# Nanobody substitutions at the surface of a KaiC domain-containing protein

The nanobody covers a patch of helices, strands and connecting loops on its target, a KaiC domain-containing protein, where nonpolar and charged side chains lie close together. All structures and binding effects described here are computed predictions, not laboratory measurements.

Target sequence: MNEMELNQVRHPKKQALQTNISGFDALFNDGGIPTGSTVLIAGSTGTGKSTLCRQICYNALKSGSRCMYVSFEESKQQIMESMQSFGWNVSEFVESGQFVIQNINPLDILRMKFGSLGGSGSATELSSKVKPLVIPTELNPEIIVVDSLSAIIAASLTKEKNYRVYLQQLFSFFKDTKATSLLVTETGPIPIRFSESGIEEFLADGIIVLYNIQKTEGKVNALEVLKMRYGQHSKHIVEMNITQNGIEVFPDRNITI

Starting nanobody: DVQLVESGGGLVQPGGSLRLSCAASGFIFKDYTMGWFRQAPGKEREFIGAISSRGGSPYYAVSEKGRFTISRDNSKNTLYLQMNSLRPEDTAVYYCAAVQRRRIGGGYKYTEYWGQGTLVTVSS

A model of the two together, with the target as the first chain:
């Protein structure tokens, strides 16, 4: 029995989030990312991780979905300007409250006490109202983006336990909200290699990796669905482009590394 | 052929204890992060905890209030879950899982194996 057959037997069927990004949804046999999944969006700097997440948000906003974007590195204005550079005007969605963009200082995250009753140990029964993210009470988002876990890792250089507790709380929180959550992270050589153990990859329902691959004719952007628990997906690394109008994916153009 | 075989499940009274084992074969056990999940009837699969390939302190889900202990024995290719102070809501099928992500060339190979599960029923 292969991994995909086992995953289908052991997980309830889920509806698909159609991203409406050209060629991307075709990588999933059920037509998109399983809704309610927590998915890592991984890659080195400049591979298009944030662009992918912002494009998913923009397309979902146009379809009436509610989205939340949490940034640890960029201001709300910087994110909106970046989206506008692709022709993705989100001003009306932000003004109406359909799209909530928050910029959070990662040091504030590391000072939080999560699930603590008396501050004993790594994980305890949650009796406080402290949460890893604050969602406005009227917003029930279908999509949450956290951009980027790398900022928290960098801020936590010698405090691996605090980062791991935050990560566990964040994953638990996403399961409770039932939103489709996209977590941006680095895959390159980072001096903070706390997660060589595979814990983030183990906790996530899916992993999408973006590449910049050196070829004879120059560098090629590529994308791979490395893991997805709630459905079958393409096993290939496929070509992608970052155009002036956003990302497009070519599911029939396989890349060999 | 890769196998993860859970054992040690069964019927236990509230307040009791069980020790689950997961025997692994067909892969290099010491190179994998190992973890426990459970799935109660009608619910989504729930993470319990994990222990890295290098050992060290296990990682536990927030909801596990210190009642569970995860350990591994690389010489026996076996993962363990000690469950104490069991309650009826702990009734579930318990699954062992193994994951590895390693760099190959310019990309990655991700491997994830699952056992078939062992039933734990906590009932008087």
């Amino acid at each position: 029995m292969n991994e995909m057959e086992l995953n289908q037997v052991r997980h309830p069927k889920k509806q698909a989030l159609q991203t409406n990004i050209s060629g991307f949804d075709a990588l999933f046999n059920d037509g998109g990312i399983p809704t309610g999944s927590t998915v890592l969006i991984a890659g080195s700097t400049g591979t298009g991780k944030s662009t992918l997440c912002r494009q998913i948000c923009y397309n979902a906003l146009k379809s009436g979905s509610r989205c939340m974007y949490v940034s640890f590195e960029e201001s709300k204005q910087q994110i909106m300007e970046s989206m506008q550079s692709f022709g993705w005007n989100v001003s009306e969605f932000v003004e109406s409250g359909q799209f909530v963009i928050q910029n959070i200082n990662p040091l504030d995250i590391l000072r939080m006490k999560f699930g603590s009753l008396g501050g004993s140990g790594s994980a305890t029964e949650l009796s406080s109202k402290v949460k890893p993210l604050v969602i406005p009470t009227e917003l029930n988002p279908e999509i949450i983006v956290v951009d980027s876990l790398s900022a928290i890792i960098a801020a936590s250089l010698t405090k691996e336990k605090n980062y791991r507790v935050y990560l566990q709380q964040l994953f638990s929180f996403f399961k409770d909200t039932k939103a489709t959550s996209l977590l941006v992270t680095e895959t390159g050589p980072i001096p903070i290699r706390f997660s060589e153990s595979g814990i983030e990859e183990f906790l996530a329902d899916g992993i999408i990796v973006l590449y910049n691959i050196q070829k004879t004719e120059g560098k090629v952007n590529a994308l791979e669905v490395l893991k997805m628990r709630y459905g079958q997906h393409s096993k290939h690394i496929v070509e992608m482009n970052i155009t002036q109008n956003g990302i497009e994916v070519f599911p029939d153009r396989n890349i060999t590394i | 052929d890769v196998q993860l075989v859970e054992s040690g499940g069964g019927l236990v009274q509230p307040g009791g204890s069980l020790r689950l084992s997961c025997a692994a074969s067909g892969f290099i056990f010491k190179d994998y992060t190992m973890g426990w999940f459970r799935q109660a009837p009608g619910k989504e699969r729930e993470f319990i905890g994990a222990i890295s390939s290098r050992g060290g302190s296990p990682y536990y889900a927030v909801s596990e209030k210190g009642r569970f202990t995860i350990s591994r024995d690389n010489s026996k290719n076996t993962l363990y879950l000690q469950m104490n102070s069991l309650r009826p809501e702990d009734t579930a099928v318990y699954y062992c899982a193994a994951v590895q992500r390693r760099r190959i060339g310019g990309g990655y190979k991700y491997t994830e194996y699952w056992g078939q599960g062992t039933l734990v029923t906590v009932s008087s």

Residues are numbered sequentially along each chain, not by an antibody scheme. Each variant is made from and compared with the reference, the best design so far.

## Y59->Q/G105->E

Binder Y59, in CDR2, rests against target I199, while G105 in CDR3 has no stable contact. Predicted affinity falls. The variant cannot be placed reliably on the target; loss of the aromatic ring may contribute, but so may the added charge.

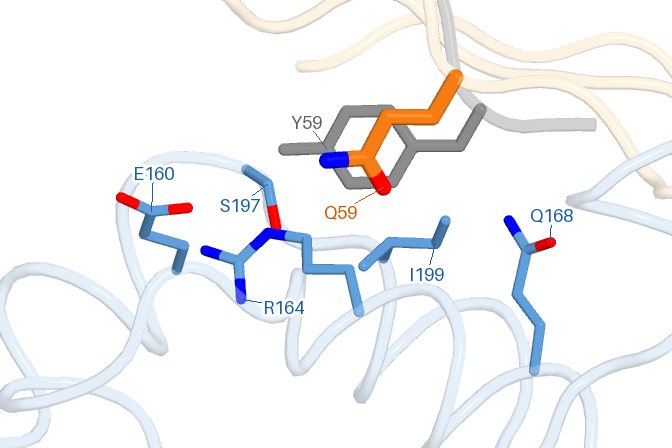
Y59->Q, with the old side chain in gray, the new one in orange, and target residues including E160, R164 and I199 in blue. Dashes in these pictures mark polar contacts in a single prediction; some don't hold up in repeat predictions, and the text doesn't count them.

## Y59->R/G107->N

Arginine replaces the same tyrosine beside target I199, and asparagine replaces a CDR3 glycine that grazes target Y211 and I257. Computed binding goes down sharply, and no dependable pose emerges. Repulsion from target R164 or reduced loop flexibility could be responsible.

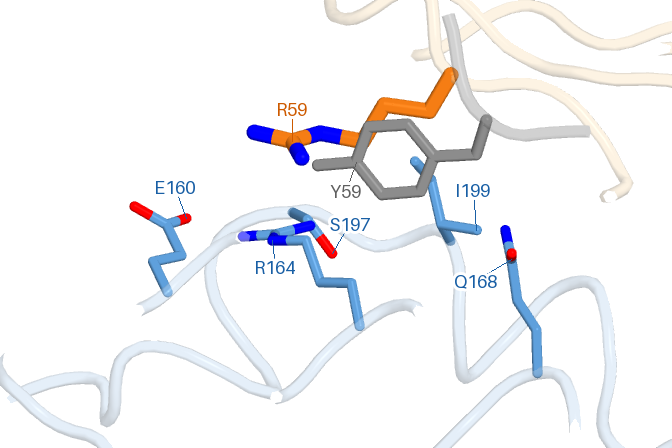
Y59->R beside target E160, R164 and I199.

## S52->A/Y110->F

S52 in CDR2 contacts target S197. Y110 in CDR3 lies against target I207, L226 and K227 and hydrogen-bonds to that lysine. Predicted affinity is essentially unchanged, so the starting design remains the reference.

Binder A52 only brushes target S197. Binder F110 loses the hydrogen bond but keeps the packing and adds target E201, while framework R45 comes near the like-charged target R229. Neither hydroxyl appears essential in this pose.

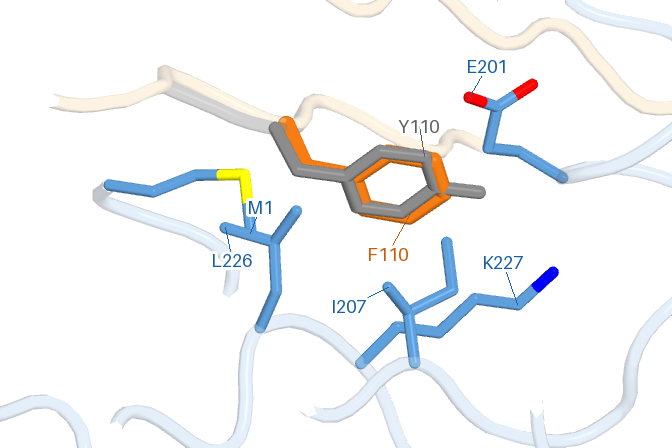
Y110->F among target E201, I207, L226 and K227.

## T33->H/E112->K

T33 in CDR1 hydrogen-bonds to the backbone of target S197 and touches F202; E112 in CDR3 forms salt bridges with target K227 and R229. The variant is predicted to bind far worse and has no reliable pose. A lysine facing basic residues is a plausible cause, although the bulkier histidine may also interfere.

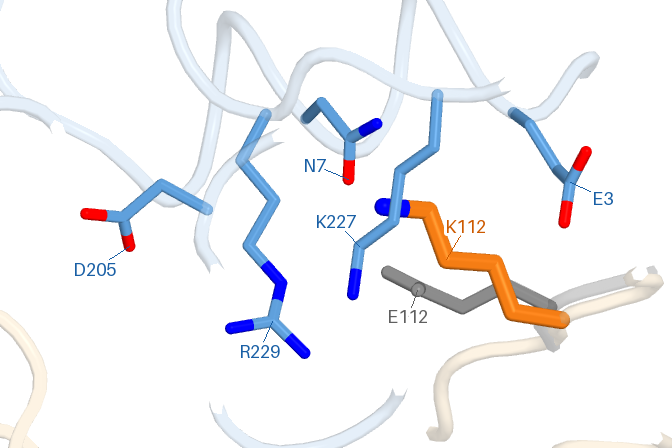
E112->K, superimposed on the reference pose, near target D205, K227 and R229.

## G35->M

G35 in CDR1 makes only glancing contact with target F202. With methionine here, predicted affinity falls steeply and the binding geometry becomes uncertain. The long side chain probably fits poorly in the space beside the target's ring.

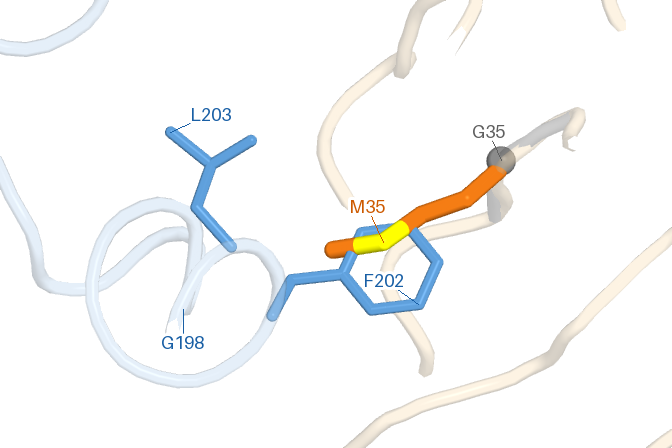
G35->M, overlaid on the reference pose, with target G198, F202 and L203.

## Y108->A/Y110->L

In CDR3, Y108 lies against target T187, V209, Y211 and L226, and Y110 against target I207, L226 and K227. Replacing both is predicted to impair binding severely. No credible complex results, possibly because the smaller side chains cannot cover this largely nonpolar stretch of strands.

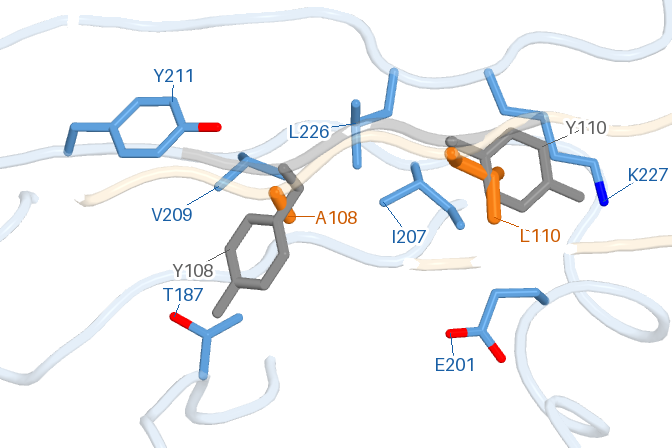
Y108->A/Y110->L facing target I207, V209, Y211 and L226.

## Y108->F/E112->F

These substitutions remove the hydroxyl from the ring beside target T187 and Y211, along with the carboxylate paired with target K227 and R229. Computed binding goes down. The new contacts are unresolved; losing the salt bridges is a likely cost, though it cannot be separated from losing the hydroxyl.

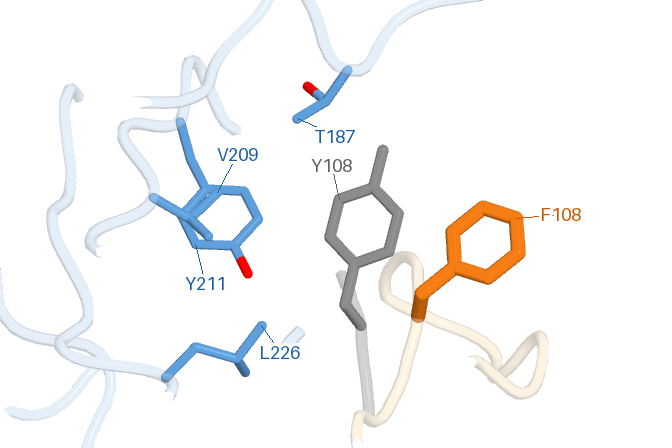
Y108->F, placed on the reference pose, with target T187, V209, Y211 and L226.

## P58->T/R103->I

P58 in CDR2 has no persistent contact, and R103 in CDR3 just reaches target G188. Predicted affinity rises, and this variant becomes the reference.

Binder T58 makes a backbone hydrogen bond to target R164, and binder I103 settles against target T187. The pose shifts, adding hydrogen bonds from binder Q39 and Y95 to target R10 and from binder Y108 to target E201, while binder V62 leaves target Q168. A less constrained CDR2 backbone and new nonpolar packing could each contribute.

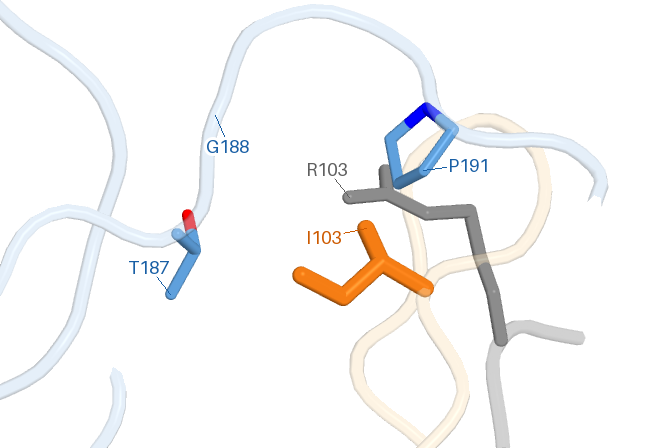
R103->I near target T187, G188 and P191.

## A97->V/R101->H

In CDR3, A97 touches target F202, while R101 lies along target S195 and E201 and forms a salt bridge with the latter. This pair is predicted to bind worse.

Binder V97 still meets target F202, and binder H101 touches target E201 without a salt bridge. In the shifted pose, binder Y108 loses its hydrogen bond to target E201, and binder Y110 leaves target E201 and I207. A shorter, mostly neutral histidine probably suits the glutamate less well, though valine may share responsibility.

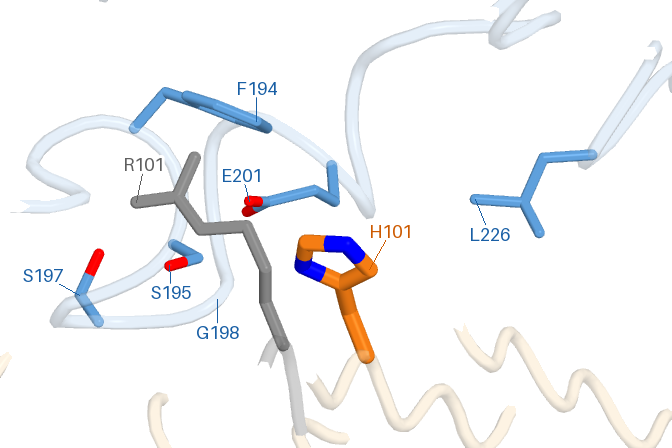
R101->H with target S195, G198 and E201.

## R101->K/G106->N

Lysine replaces the arginine paired with target E201, and asparagine replaces a CDR3 glycine that skims target Y211. Computed binding goes up, and both substitutions are carried forward.

Binder K101 keeps the salt bridge, contacts target G198 and hydrogen-bonds to the backbone of target S195. Binder N106 lightly brushes target Y211 through Q214 and I257. Binder T33 loses contact with target F202, as does binder Y95 with target R10. Keeping the charge while adding a hydrogen bond may explain the gain, but lysine is not tested alone.

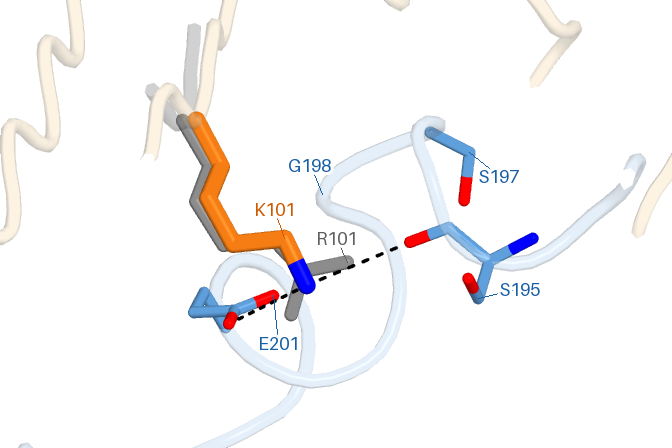
R101->K beside target S195, S197, G198 and E201.

## G35->I

Isoleucine replaces the CDR1 glycine at the edge of target F202. The substitution is predicted to improve binding and joins the reference.

Binder I35 now packs against that ring. As the pose adjusts, binder A50 moves from target F202 to I199, binder V99 gains target G198, and binder E112 gains target F202. The salt bridge from binder E44 to target K14 is lost, as is the contact of binder Y59 with target Q168. Since methionine is also hydrophobic, shape probably decides: compact, branched isoleucine seems to fill a gap that cannot take a longer chain.

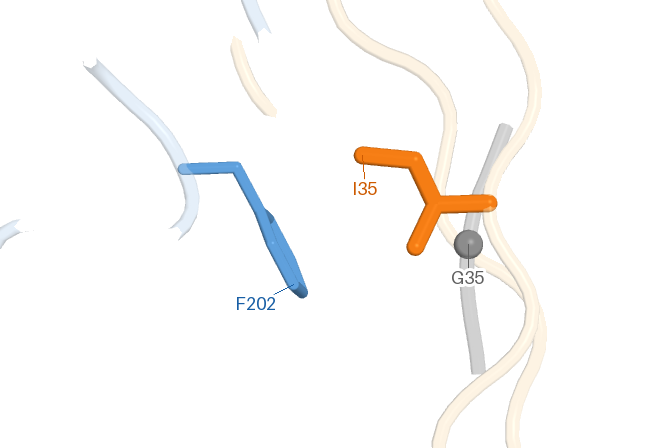
G35->I next to target F202.

## K101->F/I103->P

Binder K101 bonds to target S195 and E201, and binder I103 rests on target T187. Predicted affinity falls.

Binder F101 lies against target E201 and L226 with neither polar bond, and binder P103 has no lasting contact. The pose shifts: binder Y108 gives up target A42 and E201 but hydrogen-bonds to T187, while binder N106 and Y110 reach target I257 and L226, respectively. These new contacts apparently do not repay the losses.

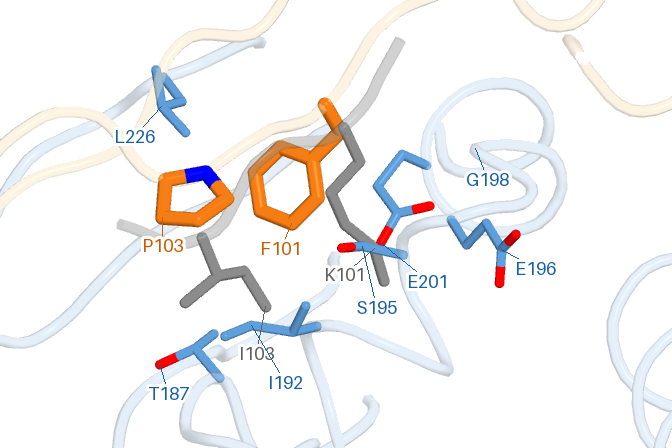
K101->F/I103->P with target T187, S195, E201 and L226.

## Y108->G/Y110->R

Binder Y108 now spans target A42, T187, V209, Y211 and L226 and hydrogen-bonds to E201. Binder Y110 contacts target E201 and I207 and hydrogen-bonds to the F202 backbone. Computed binding goes down markedly, leaving no trustworthy pose. Removing both rings probably uncovers nonpolar surface, and arginine may be repelled by target K227.

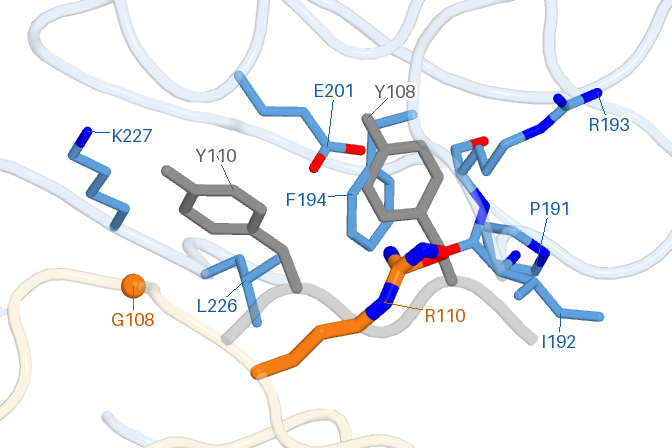
Y108->G/Y110->R with target F194, E201, L226 and K227.

## K101->F

Here only the binder lysine that bonds to target S195 and E201 changes. The variant is predicted to bind much worse and cannot be positioned with confidence. This isolates position 101 and suggests that its charge and hydrogen bond matter. The contacts do not explain why the loss is milder alongside I103->P.

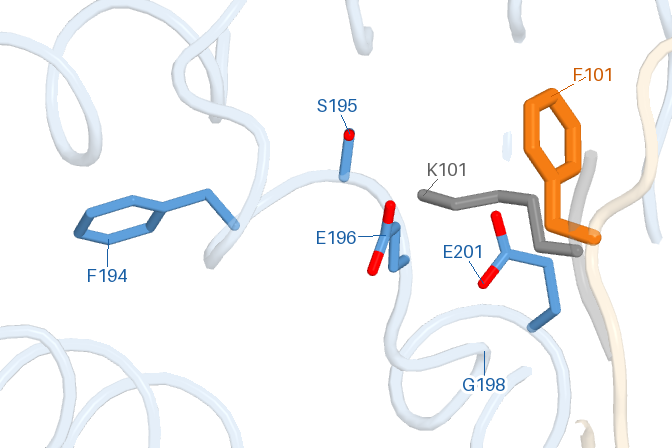
K101->F, superimposed on the reference pose, near target S195, G198 and E201.

## Y110->Q/Y113->N

Binder Y110 engages target E201, I207 and the F202 backbone, whereas Y113, also in CDR3, has no consistent contact. Predicted affinity falls a long way, and the pose is undetermined. Loss of the ring at 110 is the more direct explanation, although binder Y113 might support the loop's shape.

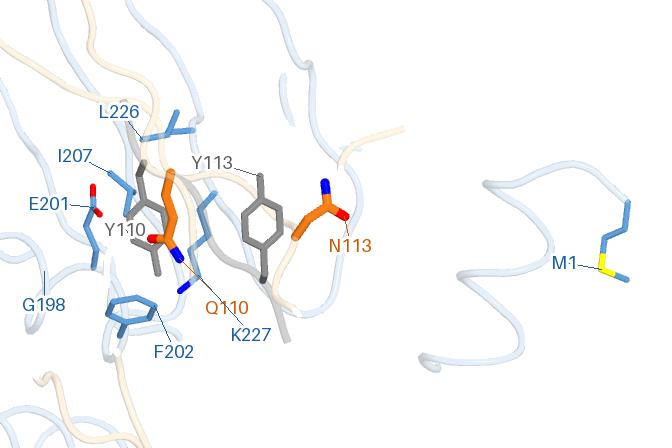
Y110->Q/Y113->N with target E201, F202, I207 and K227.

## Final design and target preferences

The best design carries G35->I/P58->T/R101->K/R103->I/G106->N. It is predicted to bind far better than the starting nanobody, with a confidently modelled interface.

Final sequence: DVQLVESGGGLVQPGGSLRLSCAASGFIFKDYTMIWFRQAPGKEREFIGAISSRGGSTYYAVSEKGRFTISRDNSKNTLYLQMNSLRPEDTAVYYCAAVQKRIIGNGYKYTEYWGQGTLVTVSS

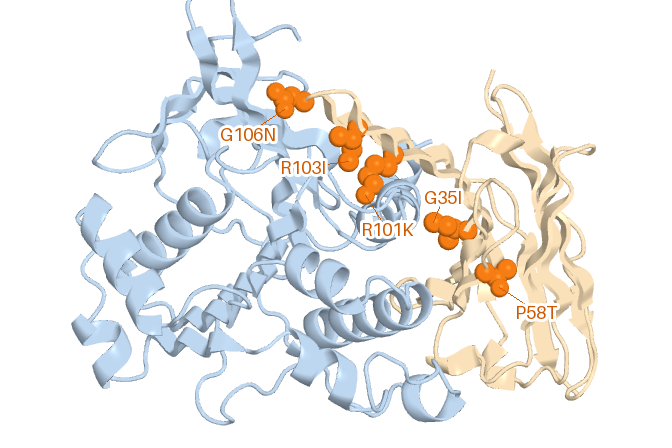
The whole final complex, with the target in pale blue, the binder in pale orange and side chains that differ from the start as orange spheres.

The predictions favor a close-fitting, mostly hydrophobic enclosure for target F202, built from binder I35, F37, A97, V99 and W114. Binder F47, A50 and Y59 cover the neighboring target I199.

They also favor complementary charges, with binder K101 at target E201 and binder E112 at target K227, and aromatic rings at binder 108 and 110 over the target's strands. Phenylalanine appears tolerated at 110, at least in the starting pose. Binder T58, I103 and N106 belong to favorable pairs, but their individual contributions are unknown.

The clearest things to avoid are methionine at binder 35 and phenylalanine at 101. On the less direct evidence of paired substitutions, the predictions also disfavor removing the rings at 59, 108 and 110 or the negative charge at 112.